# Substitutions in a minibinder against a Lentisphaeria response regulator

The binder covers a surface formed by one helix and the neighboring loops of a response regulator from a Lentisphaeria bacterium. Exposed hydrophobic side chains lie there among polar and charged ones.

Target sequence: MDVVIVDDALLIQMHLKSFFKNVMKYNVVATGNDGIAAVELYKDFKPDLLTLDLSMPNKNGTDALREILEFDPKARVIICSAITDANKITETLNMGACCYIKKPLIFSDPEYILQIKEDIAEALED

Starting binder, 64 residues: MTKLELFEKQMEEYFEILIEYHIEKYKDKPGAEEELRKWIAGIKKFNAEIYADFLEELEEEENQ

Backbone model:
């Protein structure tokens, strides 16, 4: 499984890299820090999975999600965002995001890690 | 601000967020004080590992 991680926070990028490499045993092939990079990296790498922050400069994550899915309707995009508004969560899932992970990422907690691992694995089975 | 300085600032903010999260999660449960001590120790260990990984990546970028 090849993964692209897109988030403008360096710490979130490092957290997600560690999680995918060590817990999921996936290969992180690229990282990006804005919505333009999200679209470009998806097109360049065609990863099995892309994680996407919603609150990024230059092109917000909702616009990037829309463009990625217009390019490849089978794209597997996981939203990873601090936005907890139910309407936004529903909007991105209805657009076709396969999973929504709320920040903060509690990767210091083994129980939390196992729950996130199971949630992602289930989303990718479909 | 350097990449390292930005990362260190983000780690400080993250530490505070995790403390607040664990306090809220356990505020009404017995044993909250002991559980908080366990979370703080785990957070410090995890953050040290992530920091070391970041420094390693930063060194690799500087050597290219």

The target helix presents Leu10, Leu11, Met14, His15 and Lys17, and a nearby loop runs from Pro104 to Asp109. Two binder helices lie across this surface. All structures and binding effects described here are inferred by computation, not observed in experiments. Each candidate is compared with the working design, the best so far, which is initially the starting binder and changes only where stated.

## Q10I + K25H + F46M

Q10I + K25H + F46M is predicted to destabilize the complex severely. In the working design, binder Gln10 hydrogen-bonds to the backbone of target Leu11, Lys25 forms a salt bridge with target Asp109, and Phe46 rests against target His15 and Phe107. The substitutions remove a polar amide, a full charge and an aromatic ring together. The candidate cannot be placed reliably, so its contacts are unknown.

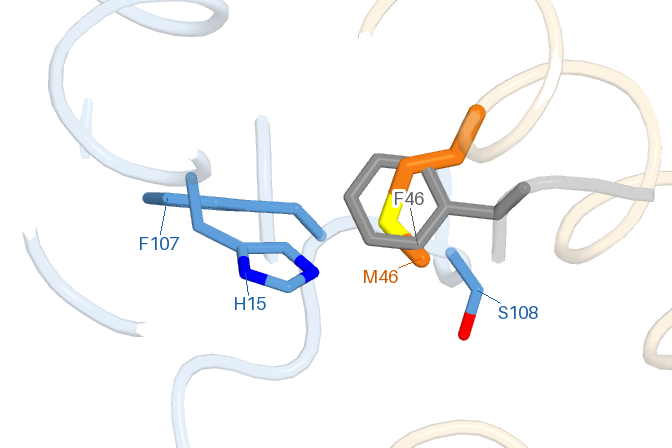
F46M near target His15, Phe107 and Ser108, with the old side chain gray, the new one orange and target residues blue. Only one of the repeated predictions is pictured each time, with dashes for its possible hydrogen bonds; the discussion ignores those that don't recur across predictions.

## F7V + Y14F

With F7V + Y14F, predicted binding is sharply reduced. Binder Phe7, on the first helix, covers target Leu10, Leu11 and Met14, a span probably too wide for valine. Binder Tyr14 contacts target Leu11, His15 and Leu105 and hydrogen-bonds to the Leu105 backbone, which a phenylalanine side chain cannot do. Either loss could explain why no dependable binding arrangement emerges.

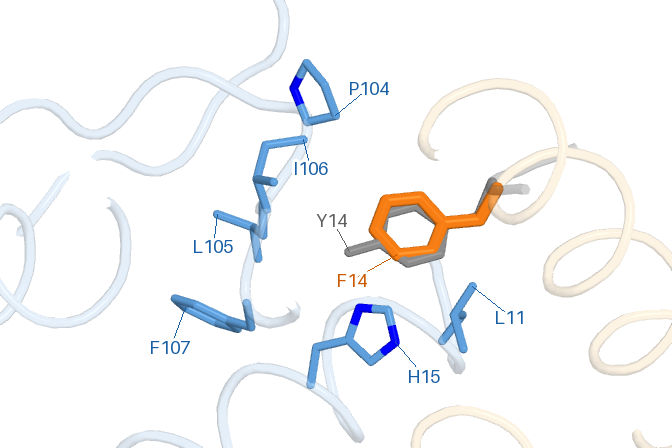
Y14F beside target Leu11, His15 and the Pro104 to Phe107 loop.

## K3S + F7H

K3S + F7H underperforms by a wide margin in silico. Binder Lys3 lies against target Leu10, and serine lacks its long aliphatic stem. Histidine keeps a ring at position 7, but a smaller, more polar one that may suit the leucines and methionine poorly. The candidate's placement is uncertain.

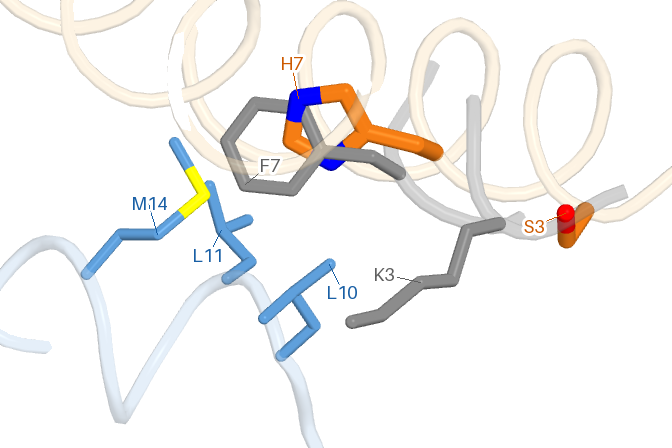
F7H and K3S with target Leu10, Leu11 and Met14.

## F7Q + F46L

F7Q + F46L is predicted to destabilize the complex greatly. Each binder helix gives up an aromatic ring: glutamine brings an amide to the hydrophobic patch, and leucine lacks the flat face that Phe46 offers target His15 and Phe107. Without a credible model of the complex, the two effects cannot be separated.

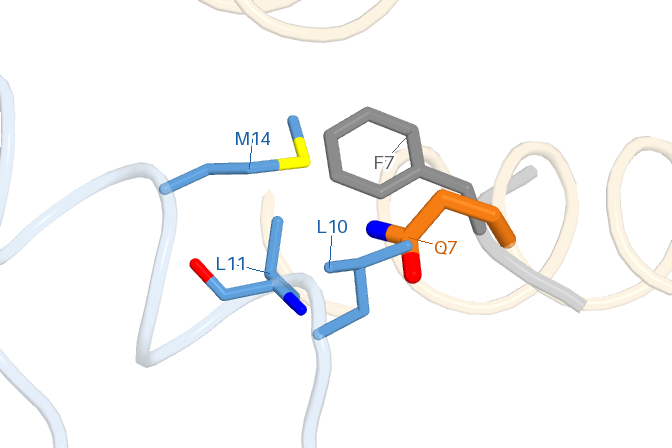
F7Q facing target Leu10, Leu11 and Met14.

## F7Q + D53N

Predicted binding is also much reduced for F7Q + D53N, which has no well-defined position on the target. Binder Asp53 only grazes target Met14, and asparagine removes its charge while preserving its size. The loss of Phe7 is thus the likelier cause, although it is not tested alone.

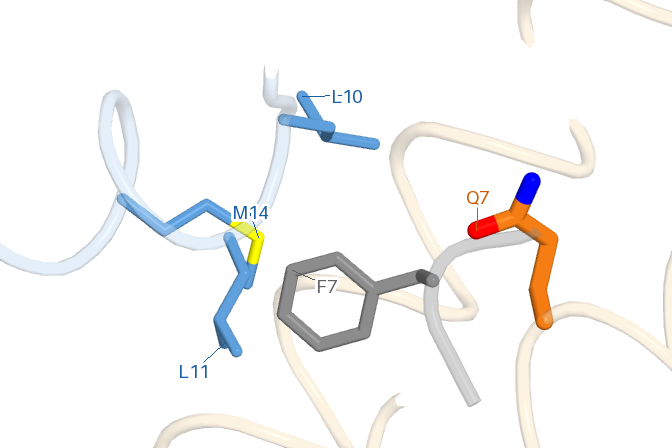
Target Leu10, Leu11 and Met14 around F7Q.

## Q10K + Y14N

Q10K + Y14N heavily underperforms the working design in silico. Both binder positions originally hydrogen-bond to the target backbone. Lysine cannot accept a hydrogen bond as glutamine can, and asparagine is probably too short to fill the space between target Leu11 and Leu105. The new contacts cannot be assigned with confidence.

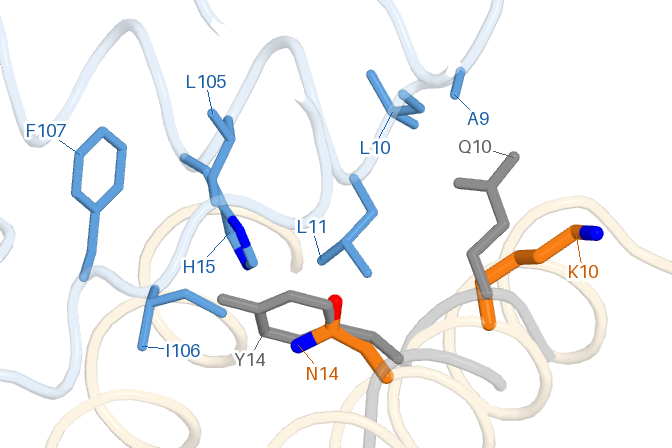
Y14N and Q10K near target Ala9, Leu10, Leu11, His15 and Leu105.

## Y21H + E57G

Y21H + E57G is predicted to destabilize the complex. Binder His21 retains the tyrosine's contact with target Ile106 and adds a hydrogen bond to Asp109. On the second helix, however, Gly57 gives up the glutamate's salt bridge with target Lys17 and its contact with Met14. Binder Phe54 also leaves target Met14, while Tyr14 gains Pro104. These losses, and perhaps glycine's low helix propensity, appear to outweigh the gains.

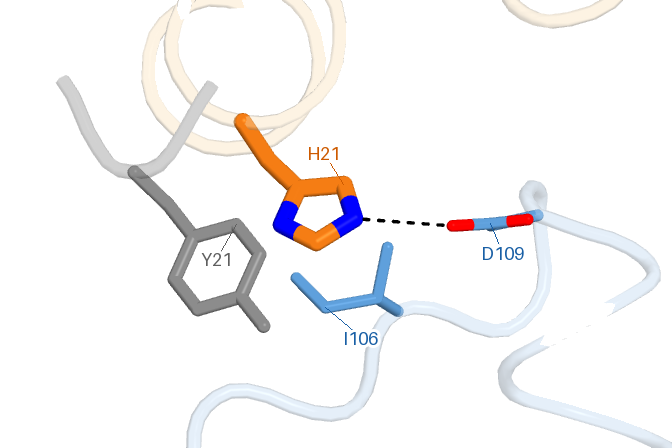
Y21H with target Ile106 and Asp109.

## H22V + I50Y + E57L

For H22V + I50Y + E57L, predicted binding is strongly reduced and the binding geometry is unresolved. Binder His22 has only marginal contact with target Ile106. More plausibly, a bulky tyrosine crowds target His15 where Ile50 sat, or leucine's inability to pair with target Lys17 is costly.

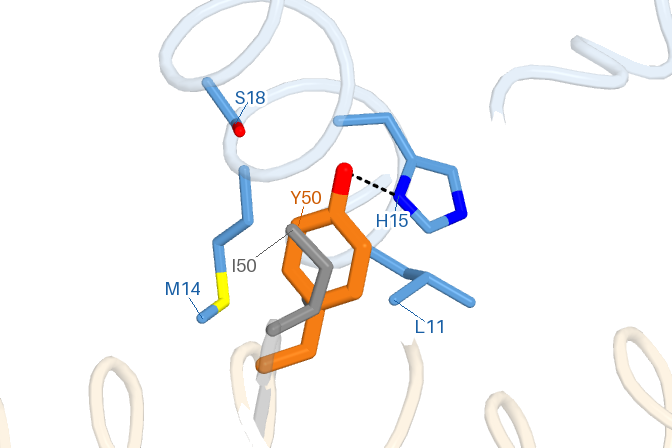
I50Y near target Leu11, Met14, His15 and Ser18.

## L18I + F46H

L18I + F46H is predicted to destabilize the complex substantially. Isoleucine moves the branch point of binder Leu18, which touches target Ile106. Histidine shrinks the ring facing target His15 and Phe107 and makes it more polar. The latter is the larger chemical change, but the modelled placement is too doubtful to identify a cause.

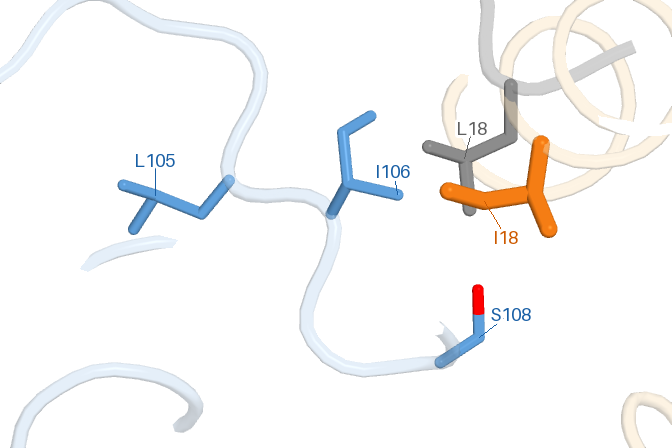
L18I beside target Leu105, Ile106 and Ser108.

## F7V + I17L

F7V + I17L underperforms markedly in silico, with no trustworthy bound structure. Binder Ile17, which contacts target Pro104, is exchanged for an equally hydrophobic isomer. That mild change points suspicion at Val7, which again offers target Leu10, Leu11 and Met14 little surface.

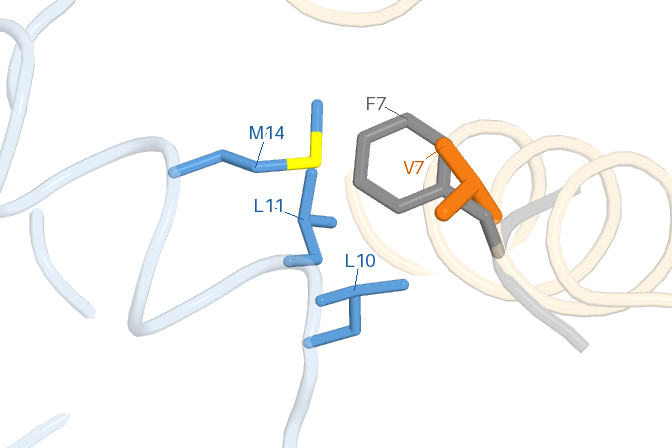
F7V opposite target Leu10, Leu11 and Met14.

## F7R + H22Y

Predicted binding is greatly reduced by F7R + H22Y. Arginine brings a charge to the nonpolar patch under binder Phe7, where shedding water would be expensive. Tyrosine enlarges a binder residue at the fringe of target Ile106. How either sits is unknown, because the candidate has no reliable orientation.

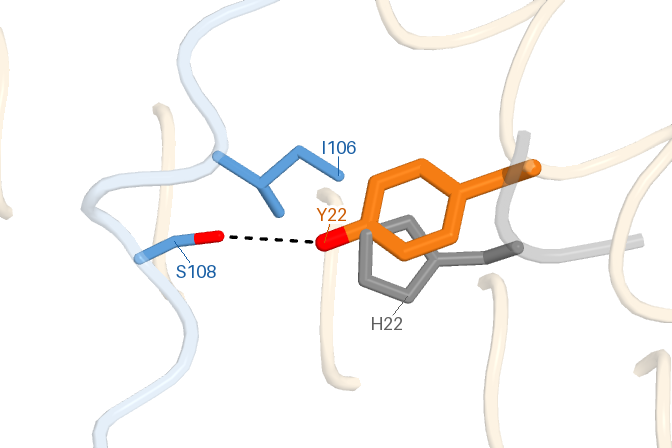
H22Y near target Ile106 and Ser108.

## F7M + Q10M + I43R

F7M + Q10M + I43R is predicted to be strongly destabilizing for the complex. Methionine keeps binder position 7 hydrophobic but lacks a rigid ring, and at position 10 it forfeits the amide that bonds to the target backbone. Arginine adds bulk and charge where binder Ile43 skims target Ser108. The uncertain placement leaves all three suspect.

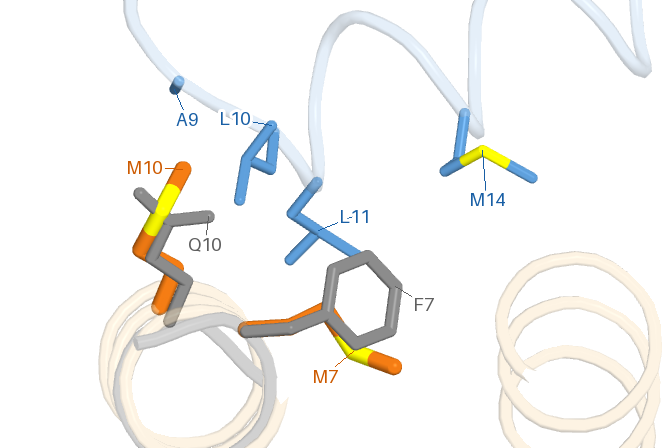
Q10M and F7M, overlaid on the earlier design's pose, with target Ala9, Leu10, Leu11 and Met14.

## Q10L + F46W + I50N

Q10L + F46W + I50N underperforms badly in silico and yields no convincing complex. Binder Leu10 cannot reproduce the glutamine's hydrogen bond. Both residues flanking target His15 also change: tryptophan may be too broad to replace Phe46, and asparagine trades the hydrophobic contact of Ile50 for a polar group.

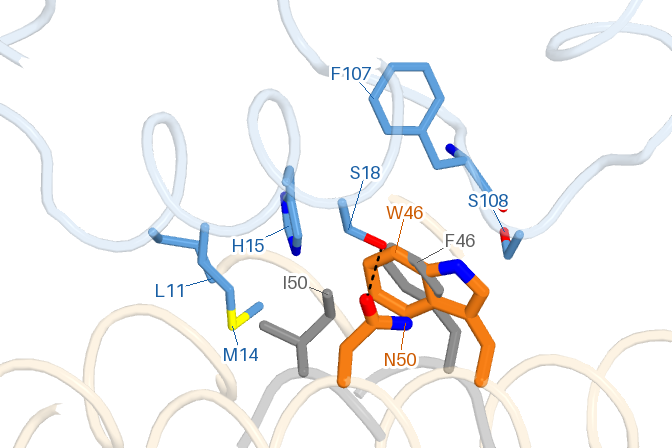
F46W and I50N with target Met14, His15, Ser18, Phe107 and Ser108.

## F46V + D53I

With F46V + D53I, predicted binding is reduced. Binder Val46 touches target Ser108 but does not reach His15 or Phe107 as the ring did. Binder Ile53 meets target Ser18 where aspartate had brushed Met14, and Ile43 settles against target Ser108. Contacts with small serines seem a poor exchange for aromatic packing.

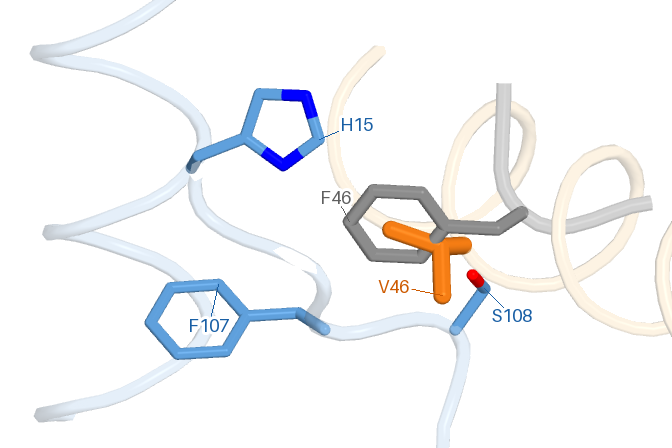
F46V near target His15, Phe107 and Ser108.

## W39F + F46Y

W39F + F46Y outperforms the working design by a wide margin in silico. Binder Trp39 lay against the charged target Asp109, whereas Phe39 meets Ile106, a more natural partner for a hydrophobic ring. Binder Tyr46 preserves the contacts with target His15 and Phe107 and extends to Ser108, whose polarity may suit the added hydroxyl.

The first helix adjusts as well. Binder Tyr14 gains target Ile12 and Pro104 while losing its packing against Leu105, Leu18 shifts from target Ile106 to Pro104, and Ile17 leaves Pro104. Neither substitution can be credited alone, and both are carried into the new working design.

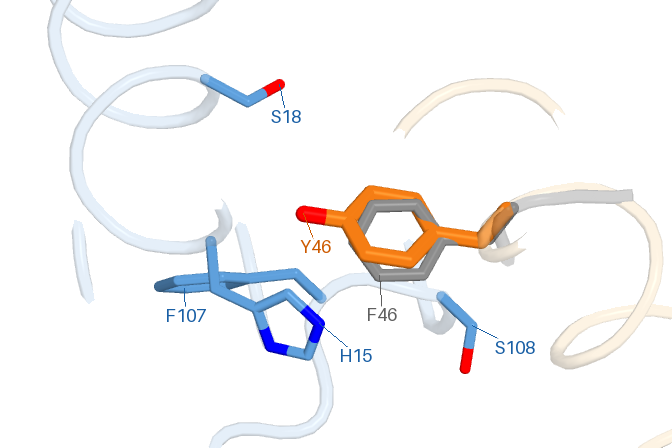
F46Y with target His15, Ser18, Phe107 and Ser108.

## L6I + Q10E + I43Q

L6I + Q10E + I43Q is predicted to stabilize the complex further. Binder Ile6 keeps the leucine's contact with target Leu10. Gln10 by now touches target Ala9 and Leu11 and hydrogen-bonds to the backbone of Leu10 and Leu11. Glu10 retains all of this and adds packing against Leu10. A carboxylate plausibly suits this site, since the start of a helix exposes backbone NH groups and favors negative charge.

Binder Gln43 turns a glancing contact with target Ser108 into a hydrogen bond, while Ile50 loses a contact with target Met14. The individual contributions are unresolved, and all three substitutions enter the working design.

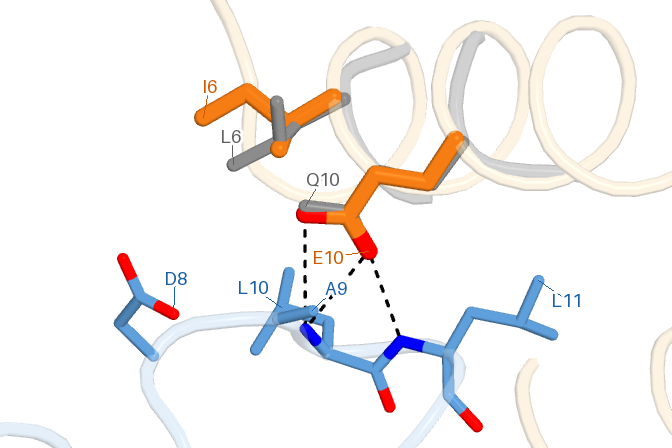
Q10E and L6I beside target Asp8, Ala9, Leu10 and Leu11.

## L18V + I50M + E57T

Predicted binding is reduced for L18V + I50M + E57T. Binder Val18 still touches target Pro104, and Met50 reaches Met14 in addition to His15. Thr57, short and neutral, loses the salt bridge with target Lys17 and scarcely reaches Met14. Binder Tyr14 also loses target Ile12 and Pro104, although Ile17 regains Pro104. The missing charge pair is a plausible contributor.

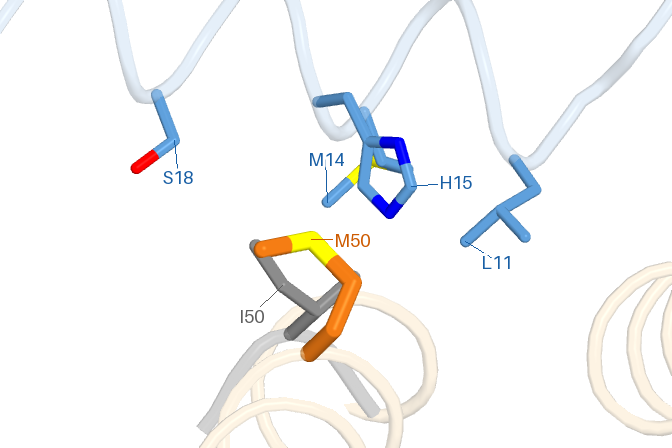
I50M near target Leu11, Met14, His15 and Ser18.

## F39V + G42S + E57N

F39V + G42S + E57N is predicted to destabilize the complex severely. Binder Val39 makes no lasting target contact where the ring reached Ile106. Asn57 loses the salt bridge and only brushes target Met14 and Lys17. Ser42 forms a hydrogen bond to the backbone of target Ser108, which glycine merely approached, but this apparently cannot offset the losses.

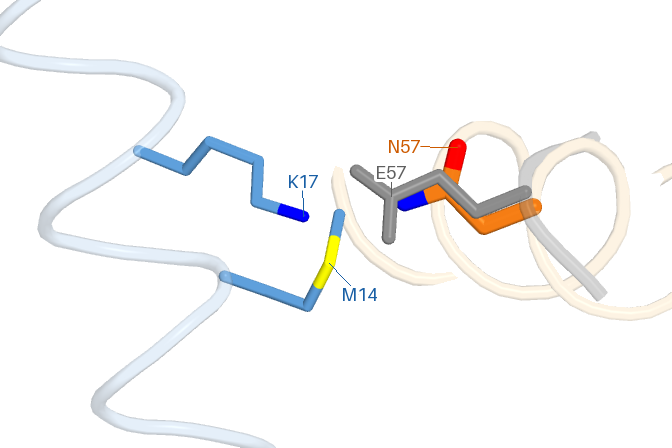
E57N with target Met14 and Lys17.

## Y14H + L18I + I50G

Y14H + L18I + I50G leaves predicted binding essentially unchanged, and the working design is kept. Binder His14 loses target Ile12 and Pro104 but preserves contact with Leu11 and His15 and the hydrogen bond to the Leu105 backbone. Binder Ile18 adds target Ile106 to its Pro104 contact, and Ile17 returns to Pro104. Gly50 abandons target His15 and only grazes Met14. The gains on the loop may balance the losses, and the side chain of Ile50 appears dispensable in this setting.

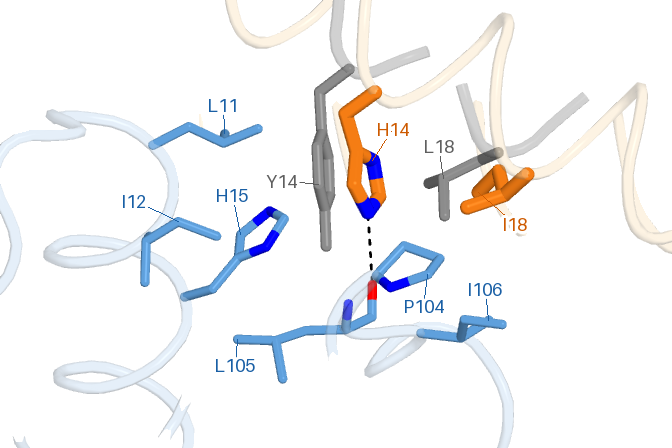
Y14H and L18I with target Leu11, Ile12, His15, Pro104, Leu105 and Ile106.

## The resulting design

The best design overall carries L6I + Q10E + W39F + I43Q + F46Y. It far outperforms the starting binder in silico, and its interface is modelled with confidence.

Final sequence: MTKLEIFEKEMEEYFEILIEYHIEKYKDKPGAEEELRKFIAGQKKYNAEIYADFLEELEEEENQ

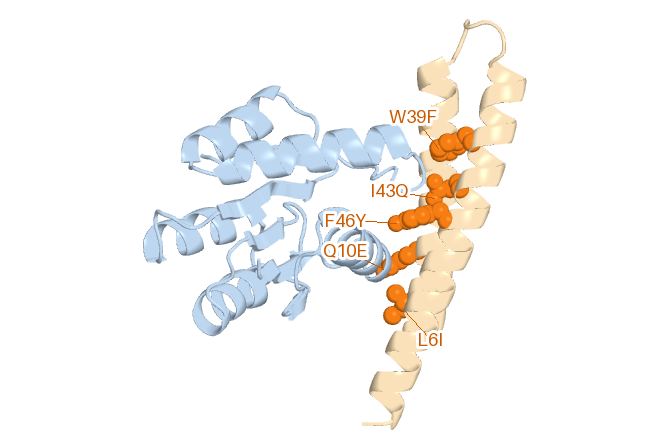
The whole final complex, with the target pale blue, the binder pale orange and side chains that differ from the start as orange spheres.

## What the predictions favor

Because substitutions always come in groups, these preferences are inferences. On the first binder helix, the predictions favor Phe7 over target Leu10, Leu11 and Met14, with Lys3, Ile6 and Met11 around it. Position 10 suits an acceptor for the target backbone, glutamate or glutamine. Position 14 suits a ring that can hydrogen-bond to the Leu105 backbone, tyrosine or possibly histidine. Leu18 and Tyr21 supply hydrophobic cover for the Pro104 to Ile106 stretch.

On the second helix, the predictions favor Phe39 against target Ile106, Gln43 bonding to Ser108, and Tyr46 spanning His15, Phe107 and Ser108. Phe54 covers target Leu10 and Met14, and Glu57 pairs with Lys17.

The changes to avoid are replacing Phe7, putting hydrophobic or positive residues at position 10, removing hydrogen bonding at 14, shrinking the rings at 39 and 46, and neutralizing Glu57. New peripheral contacts do not appear to repay such losses in predicted binding.